# Redesigning a nanobody against a secreted protein

The target was a secreted protein with this sequence: MTEDGVPGVGVAVHDSGSGRVGLVASHRSPHVLLRPLDGGREWEADPGHLRPLSRAEFLSAQLAEVNARSRHPRPC

The starting nanobody, numbered sequentially like the target, was: EVQLVESGGGLVQAGESLRLSCAASGSISGVLASGWYRQPPGKQREGVAAIDPDGSTAYAESVKGRFAISKANAKNTVYLQMNSLRPEDTAVYYCKVLSKYPAYWGQGTQVTVSS

A model of the two together, with the target as the first chain:
């Protein structure tokens, strides 16, 4: 129901597939390449799983992303 | 390469104020957000405050009303005004700048608040 459903390069998004927030680094049809906010390794995401963040959400994710990175490596 | 240098840390008594500065050694293109983080003794690093290019801010609940983040874009500098300091604010404080690519981190500055 979204227009094209693919956020532009440089847009901060939530990826429901991974549960992570990232920046759109490039479009790599049929996927999108995302970069972590803390500057780690990029990952491929399904464009249908991406939701652009508002500015307020982005700032909150910036603070929480540091904490989430600390916890995230543990789920395995 | 660009380096972030924190300054303004030190030893203060509870109730006093400090102002931290984070200066970039050069221009950083494509800044998306800047922030301050801290690592208390024996604890994980936690977010303290963040600011975006439009001037919008966010704060950890434990510092709201006491700390204020600001920036001077022309100086490539981010500030953290810390008022009403408590012993619980004792930590190494780190500056972070997120650009379109890697985040930049400072080396940290020690803030110690004695009673």
């Amino acid at each position: 129901m979204t227009e094209d459903g693919v956020p532009g390069v440089g847009v901060a998004v939530h990826d429901s597939g991974s549960g992570r927030v990232g920046l759109v680094a490039s479009h790599r049809s049929p996927h999108v390449l995302l970069r972590p906010l803390d500057g780690g390794r990029e990952w491929e995401a399904d464009p249908g799983h991406l939701r652009p963040l508002s500015r307020a959400e982005f700032l909150s994710a910036q603070l929480a992303e540091v904490n989430a990175r600390s916890r995230h490596p543990r789920p395995c | 390469e660009v380096q972030l240098v924190e300054s303004g840390g030190g030893l203060v008594q509870a109730g006093e104020s400090l102002r931290l500065s984070c200066a970039a050694s050069g221009s950083i293109s494509g800044v998306l957000a800047s922030g301050w983080y801290r690592q208390p003794p024996g604890k994980q690093r936690e977010g303290v405050a963040a600011i975006d290019p439009d001037g919008s801010t966010a704060y950890a609940e434990s510092v709201k009303g006491r700390f204020a983040i600001s920036k001077a874009n022309a100086k490539n500098t981010v500030y953290l005004q810390m008022n009403s300091l408590r012993p619980e604010d004792t930590a190494v404080y780190y500056c972070k700048v997120l650009s379109k690519y890697p985040a930049y981190w400072g080396q940290g500055t020690q803030v110690t608040v004695s009673s």

All structures and effects on binding described here came from computation, not experiment.

## L32V

We begin in CDR1 with L32V, which left predicted affinity about the same. Valine packed against the target's L23 and F58 just as leucine had, so a shorter hydrophobic side chain apparently sufficed. The starting sequence remained the working design.

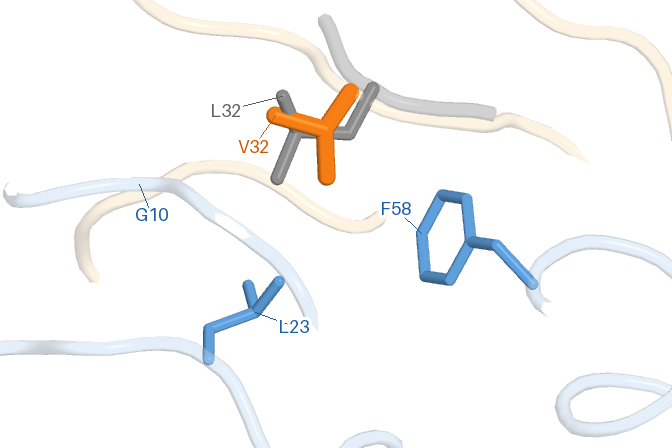
L32V beside target G10, L23 and F58, with the old side chain gray, the new one orange and target residues blue. Throughout, dashed lines are the polar contacts of just the one model drawn; the text follows the consensus of the predictions, so the two can differ.

## A58Y and Y59M

The CDR2 pair A58Y and Y59M underperformed in silico and was dropped. Binder A58 had rested on target L59, while binder Y59 only grazed target L63. The variant could not be placed reliably, so crowding by the new tyrosine was only a guess.

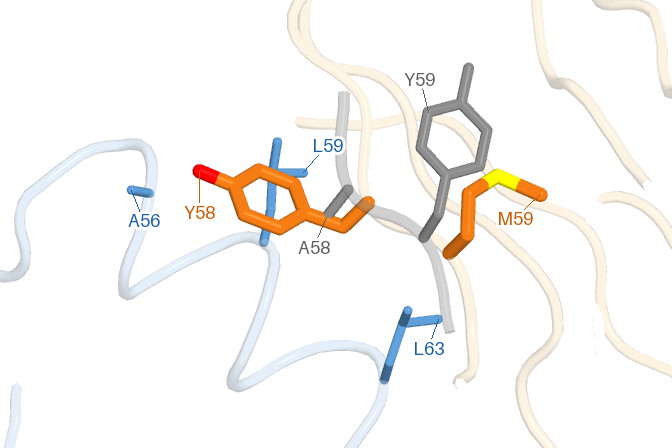
A58Y and Y59M with target A56, L59 and L63.

## Y101F

In CDR3, Y101F made no real difference to predicted affinity and was not kept. Tyrosine had brushed target R35; phenylalanine hydrogen-bonded to it through the backbone. The hydroxyl seemed dispensable.

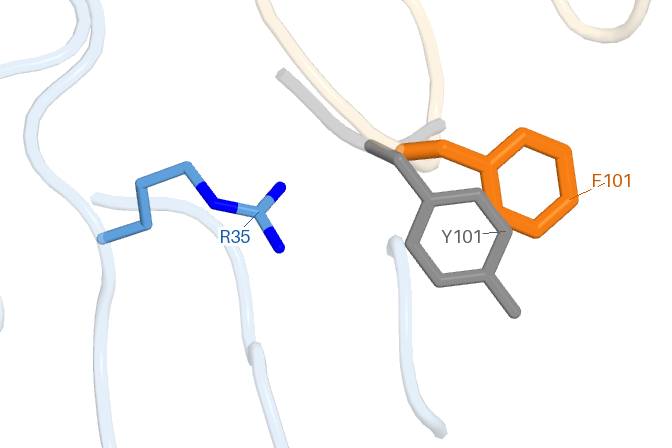
Y101F near target R35, with the old binder laid onto the new pose.

## I51L and S56E

With I51L and S56E in CDR2, predicted affinity held level, and neither was retained. Binder position 51 still only skimmed target L59. The new glutamate formed a salt bridge with target R55, but binder D54 lost its own, suggesting a simple exchange of partners.

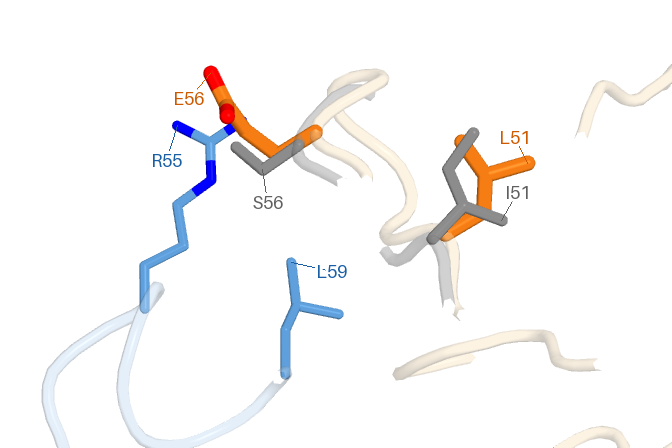
S56E and I51L with target R55 and L59.

## I51L

Alone, I51L also matched the working design in silico and was set aside. Both isomers lay at the fringe of target L59. A hydrogen bond appeared between binder W105 and the backbone of target D38, without evident benefit.

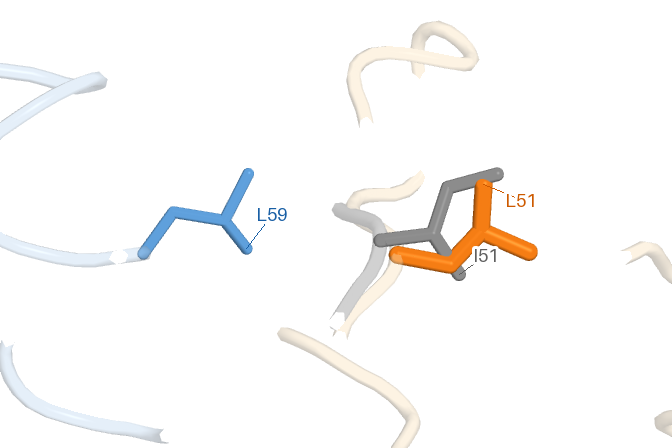
I51L beside target L59.

## K96R and A103D

Predicted affinity hardly moved with K96R and A103D in CDR3, so the working design stood. Lysine had lightly touched target L37, D38 and Q62, whereas arginine hydrogen-bonded to the L37 backbone. Aspartate came within reach of target D38, where alanine had made no stable contact. Like charges may have offset the new bond.

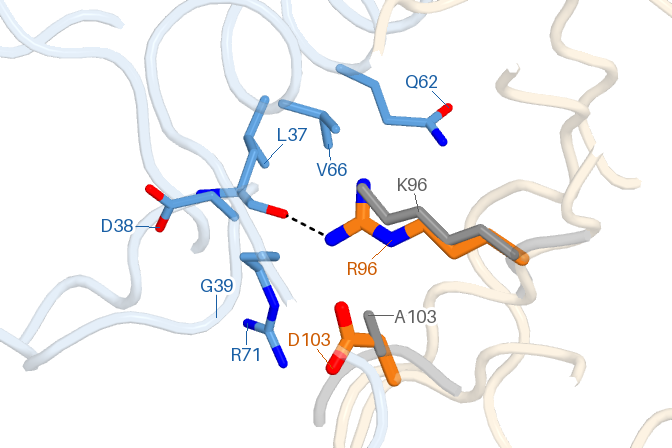
K96R and A103D with target L37, D38, G39, Q62, V66 and R71.

## D54Y and S56D

Back in CDR2, D54Y with S56D outperformed the working design in silico and replaced it. Tyrosine gave up the salt bridge to target R55 but still packed against it. Binder position 56, formerly just grazing target L59, took over the bridge. Arginine can suit both an aromatic neighbor and an acidic one, which may explain the gain, though neither substitution was tested alone.

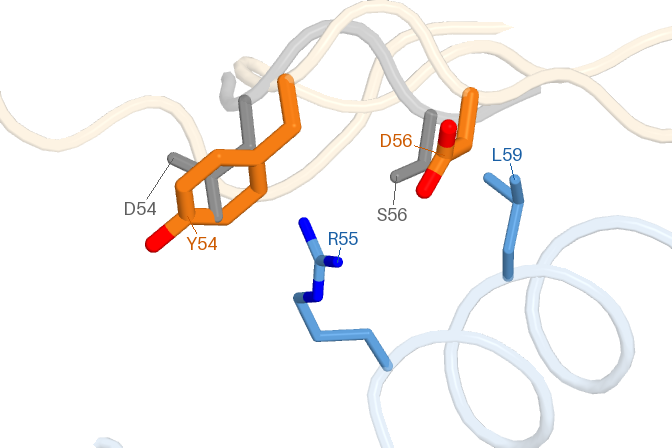
D54Y and S56D with target R55 and L59.

## L98Y and K100L

The CDR3 substitutions L98Y and K100L left predicted affinity essentially unchanged and were not adopted. Tyrosine kept leucine's contacts with target L23 and F58, adding L37 and Q62. Leucine at binder position 100 packed on target G10 and L23 and made a backbone hydrogen bond to R35, where lysine had made only glancing contact. The extra contacts did not explain the flat result.

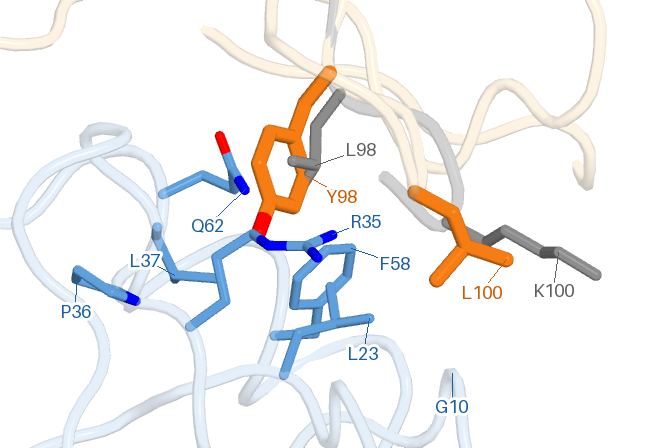
L98Y and K100L with target G10, L23, R35, P36, L37, F58 and Q62.

## L98S and K100R

At the same positions, L98S and K100R performed on a par with the working design in silico, which stayed in place. Serine traded hydrophobic packing for a hydrogen bond to target Q62, and arginine's backbone bonded to target R35. Binder A33 and K96 lost their contacts with target F58 and L37, respectively. This stretch of CDR3 appeared to accept quite different chemistry.

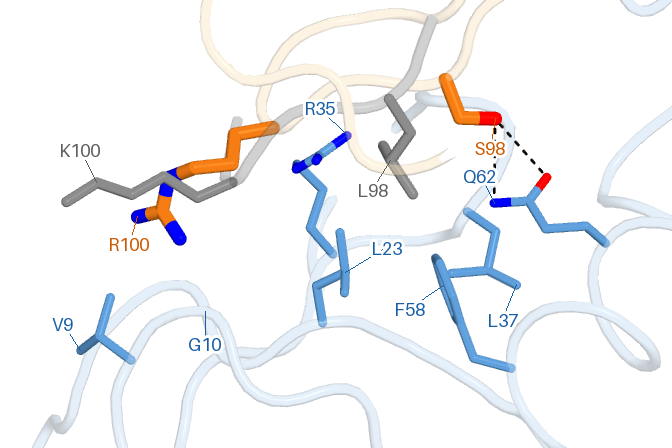
L98S and K100R with target V9, G10, L23, R35, L37, F58 and Q62.

## D52E and K96S

Predicted affinity fell with D52E in CDR2 and K96S in CDR3, and both were discarded. Binder D52 had only brushed target R55 and L59, while binder K96 had been hydrogen-bonding to target Q62 and the L37 backbone. Serine may have been too short to do so, but without a dependable modelled complex the cause remained open.

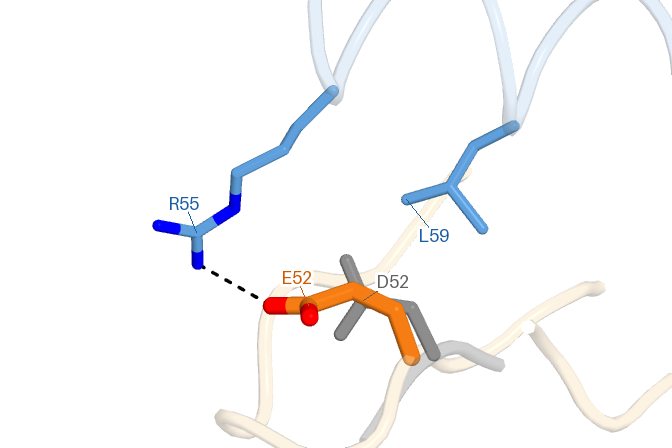
D52E with target R55 and L59.

## Y59A

Y59A in CDR2 had little effect on predicted affinity and was not carried forward. Like tyrosine, alanine scarcely reached target L63, although binder G47 gained a backbone hydrogen bond to it. The ring seemed unnecessary, which cast suspicion on A58Y in the earlier pair without clearing Y59M.

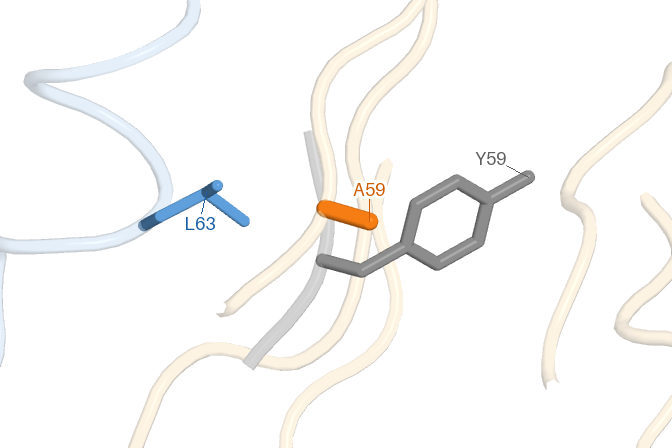
Y59A near target L63.

## D52M and A58V

With D52M and A58V in CDR2, predicted affinity rose, giving a new working design. Where aspartate had made marginal contact, methionine packed on target R55, F58 and L59. Valine kept alanine's contact with target L59 and added L63. Binder A50 also settled against target Q62, while binder K96 lost its bond there. Better coverage of the target's hydrophobic helix face was the likely reason.

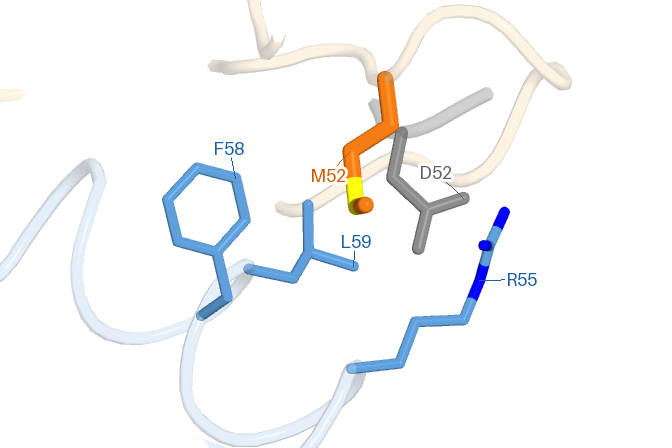
D52M with target R55, F58 and L59.

## V58M and K96W

V58M in CDR2 with K96W in CDR3 underperformed severely in silico, and the pair was rejected. Valine had fitted against target L59 and L63, and lysine had bonded to the backbone of target L37. Either bulkier replacement might have disrupted the fit, but no trustworthy pose emerged to show which.

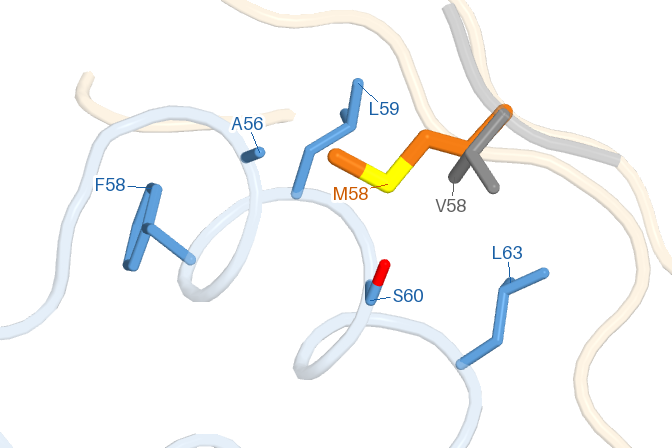
V58M with target A56, F58, L59, S60 and L63, the variant laid onto the earlier design's pose.

## P102A

Predicted affinity rose sharply with P102A in CDR3, and this variant became the working design. Proline and alanine alike only grazed target R35, but neighboring binder A103 now packed on target D38. Removing proline's backbone constraint may have let the loop settle better; the contacts alone hardly explained so large a gain.

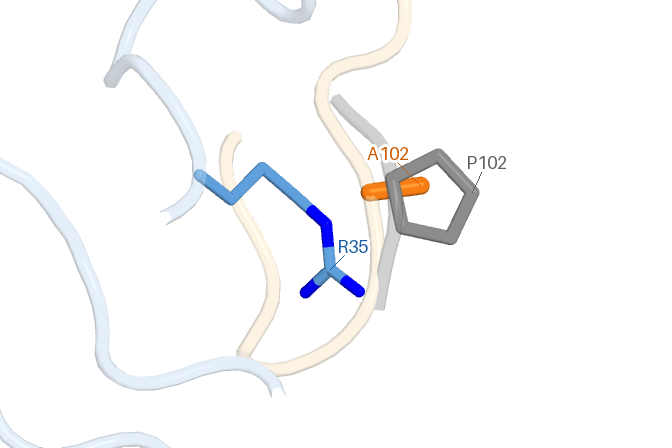
P102A near target R35.

## L32K and A33N

In CDR1, L32K and A33N sent predicted affinity down steeply and were abandoned. Lysine lost leucine's packing on target L23 and F58. Asparagine preserved alanine's contacts with target F58 and Q62 and added a hydrogen bond to Q62, while binder A50 lost its contact there. Since valine had been tolerated at binder position 32, a charge facing that hydrophobic patch was the likelier problem, though it was not isolated.

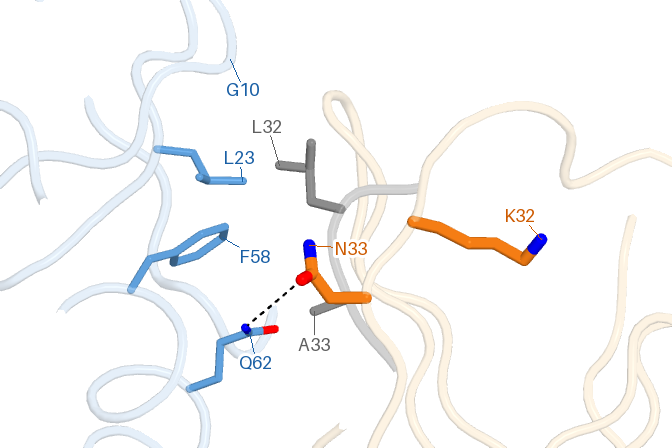
A33N and L32K with target G10, L23, F58 and Q62.

## M52D and V58A

The CDR2 reversions M52D and V58A underperformed in silico and were not kept. Aspartate formed a salt bridge with target R55 and still touched L59, but lost F58; alanine lost target L63. Binder R45 gained contact with target V66, and binder K96 regained its bond to target Q62. These additions apparently could not replace the hydrophobic pair's packing.

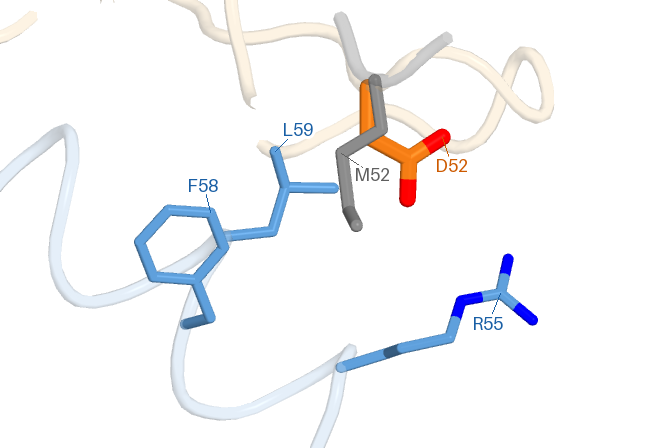
M52D with target R55, F58 and L59.

## What this target wants from a binder

The best design carried D52M, D54Y, S56D, A58V and P102A. It far outperformed the start in silico, with a confidently modelled interface.

Its sequence was: EVQLVESGGGLVQAGESLRLSCAASGSISGVLASGWYRQPPGKQREGVAAIMPYGDTVYAESVKGRFAISKANAKNTVYLQMNSLRPEDTAVYYCKVLSKYAAYWGQGTQVTVSS

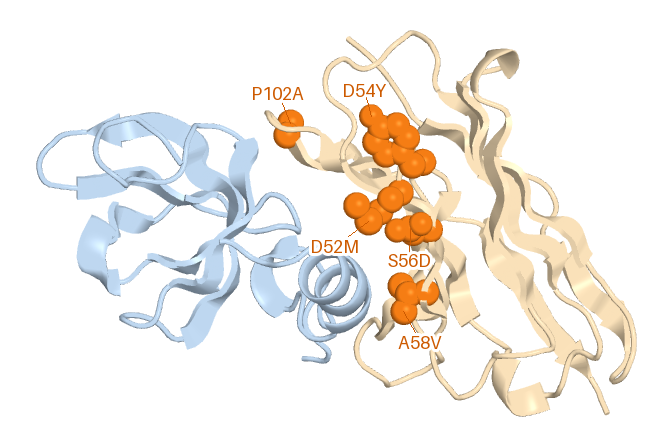
The final complex, with the target pale blue, the binder pale orange and side chains that differ from the start as orange spheres.

The predictions favored hydrophobic coverage of the target's helical F58, L59 and L63 and nearby strand residue L23. On the binder, that meant leucine or valine at 32, and methionine at 52 together with valine at 58. They also favored aspartate at binder position 56 to pair with target R55, introduced alongside tyrosine at 54. Binder A33 and A50 packed on target Q62, and framework Y37 bonded to its backbone.

Around CDR3, the predictions favored alanine over proline at binder position 102. Hydrogen bonds here relied on backbone atoms: binder K96 to target L37, binder K100 and Y101 to target R35, and binder W105 to target D38. Side chains at binder positions 98, 100 and 101 were more negotiable.

The predictions argued against a charge at binder position 32, side chains larger than valine at 58, and losing the long, basic side chain at 96, although each warning came from paired substitutions. Extra contacts alone did not reliably raise predicted affinity.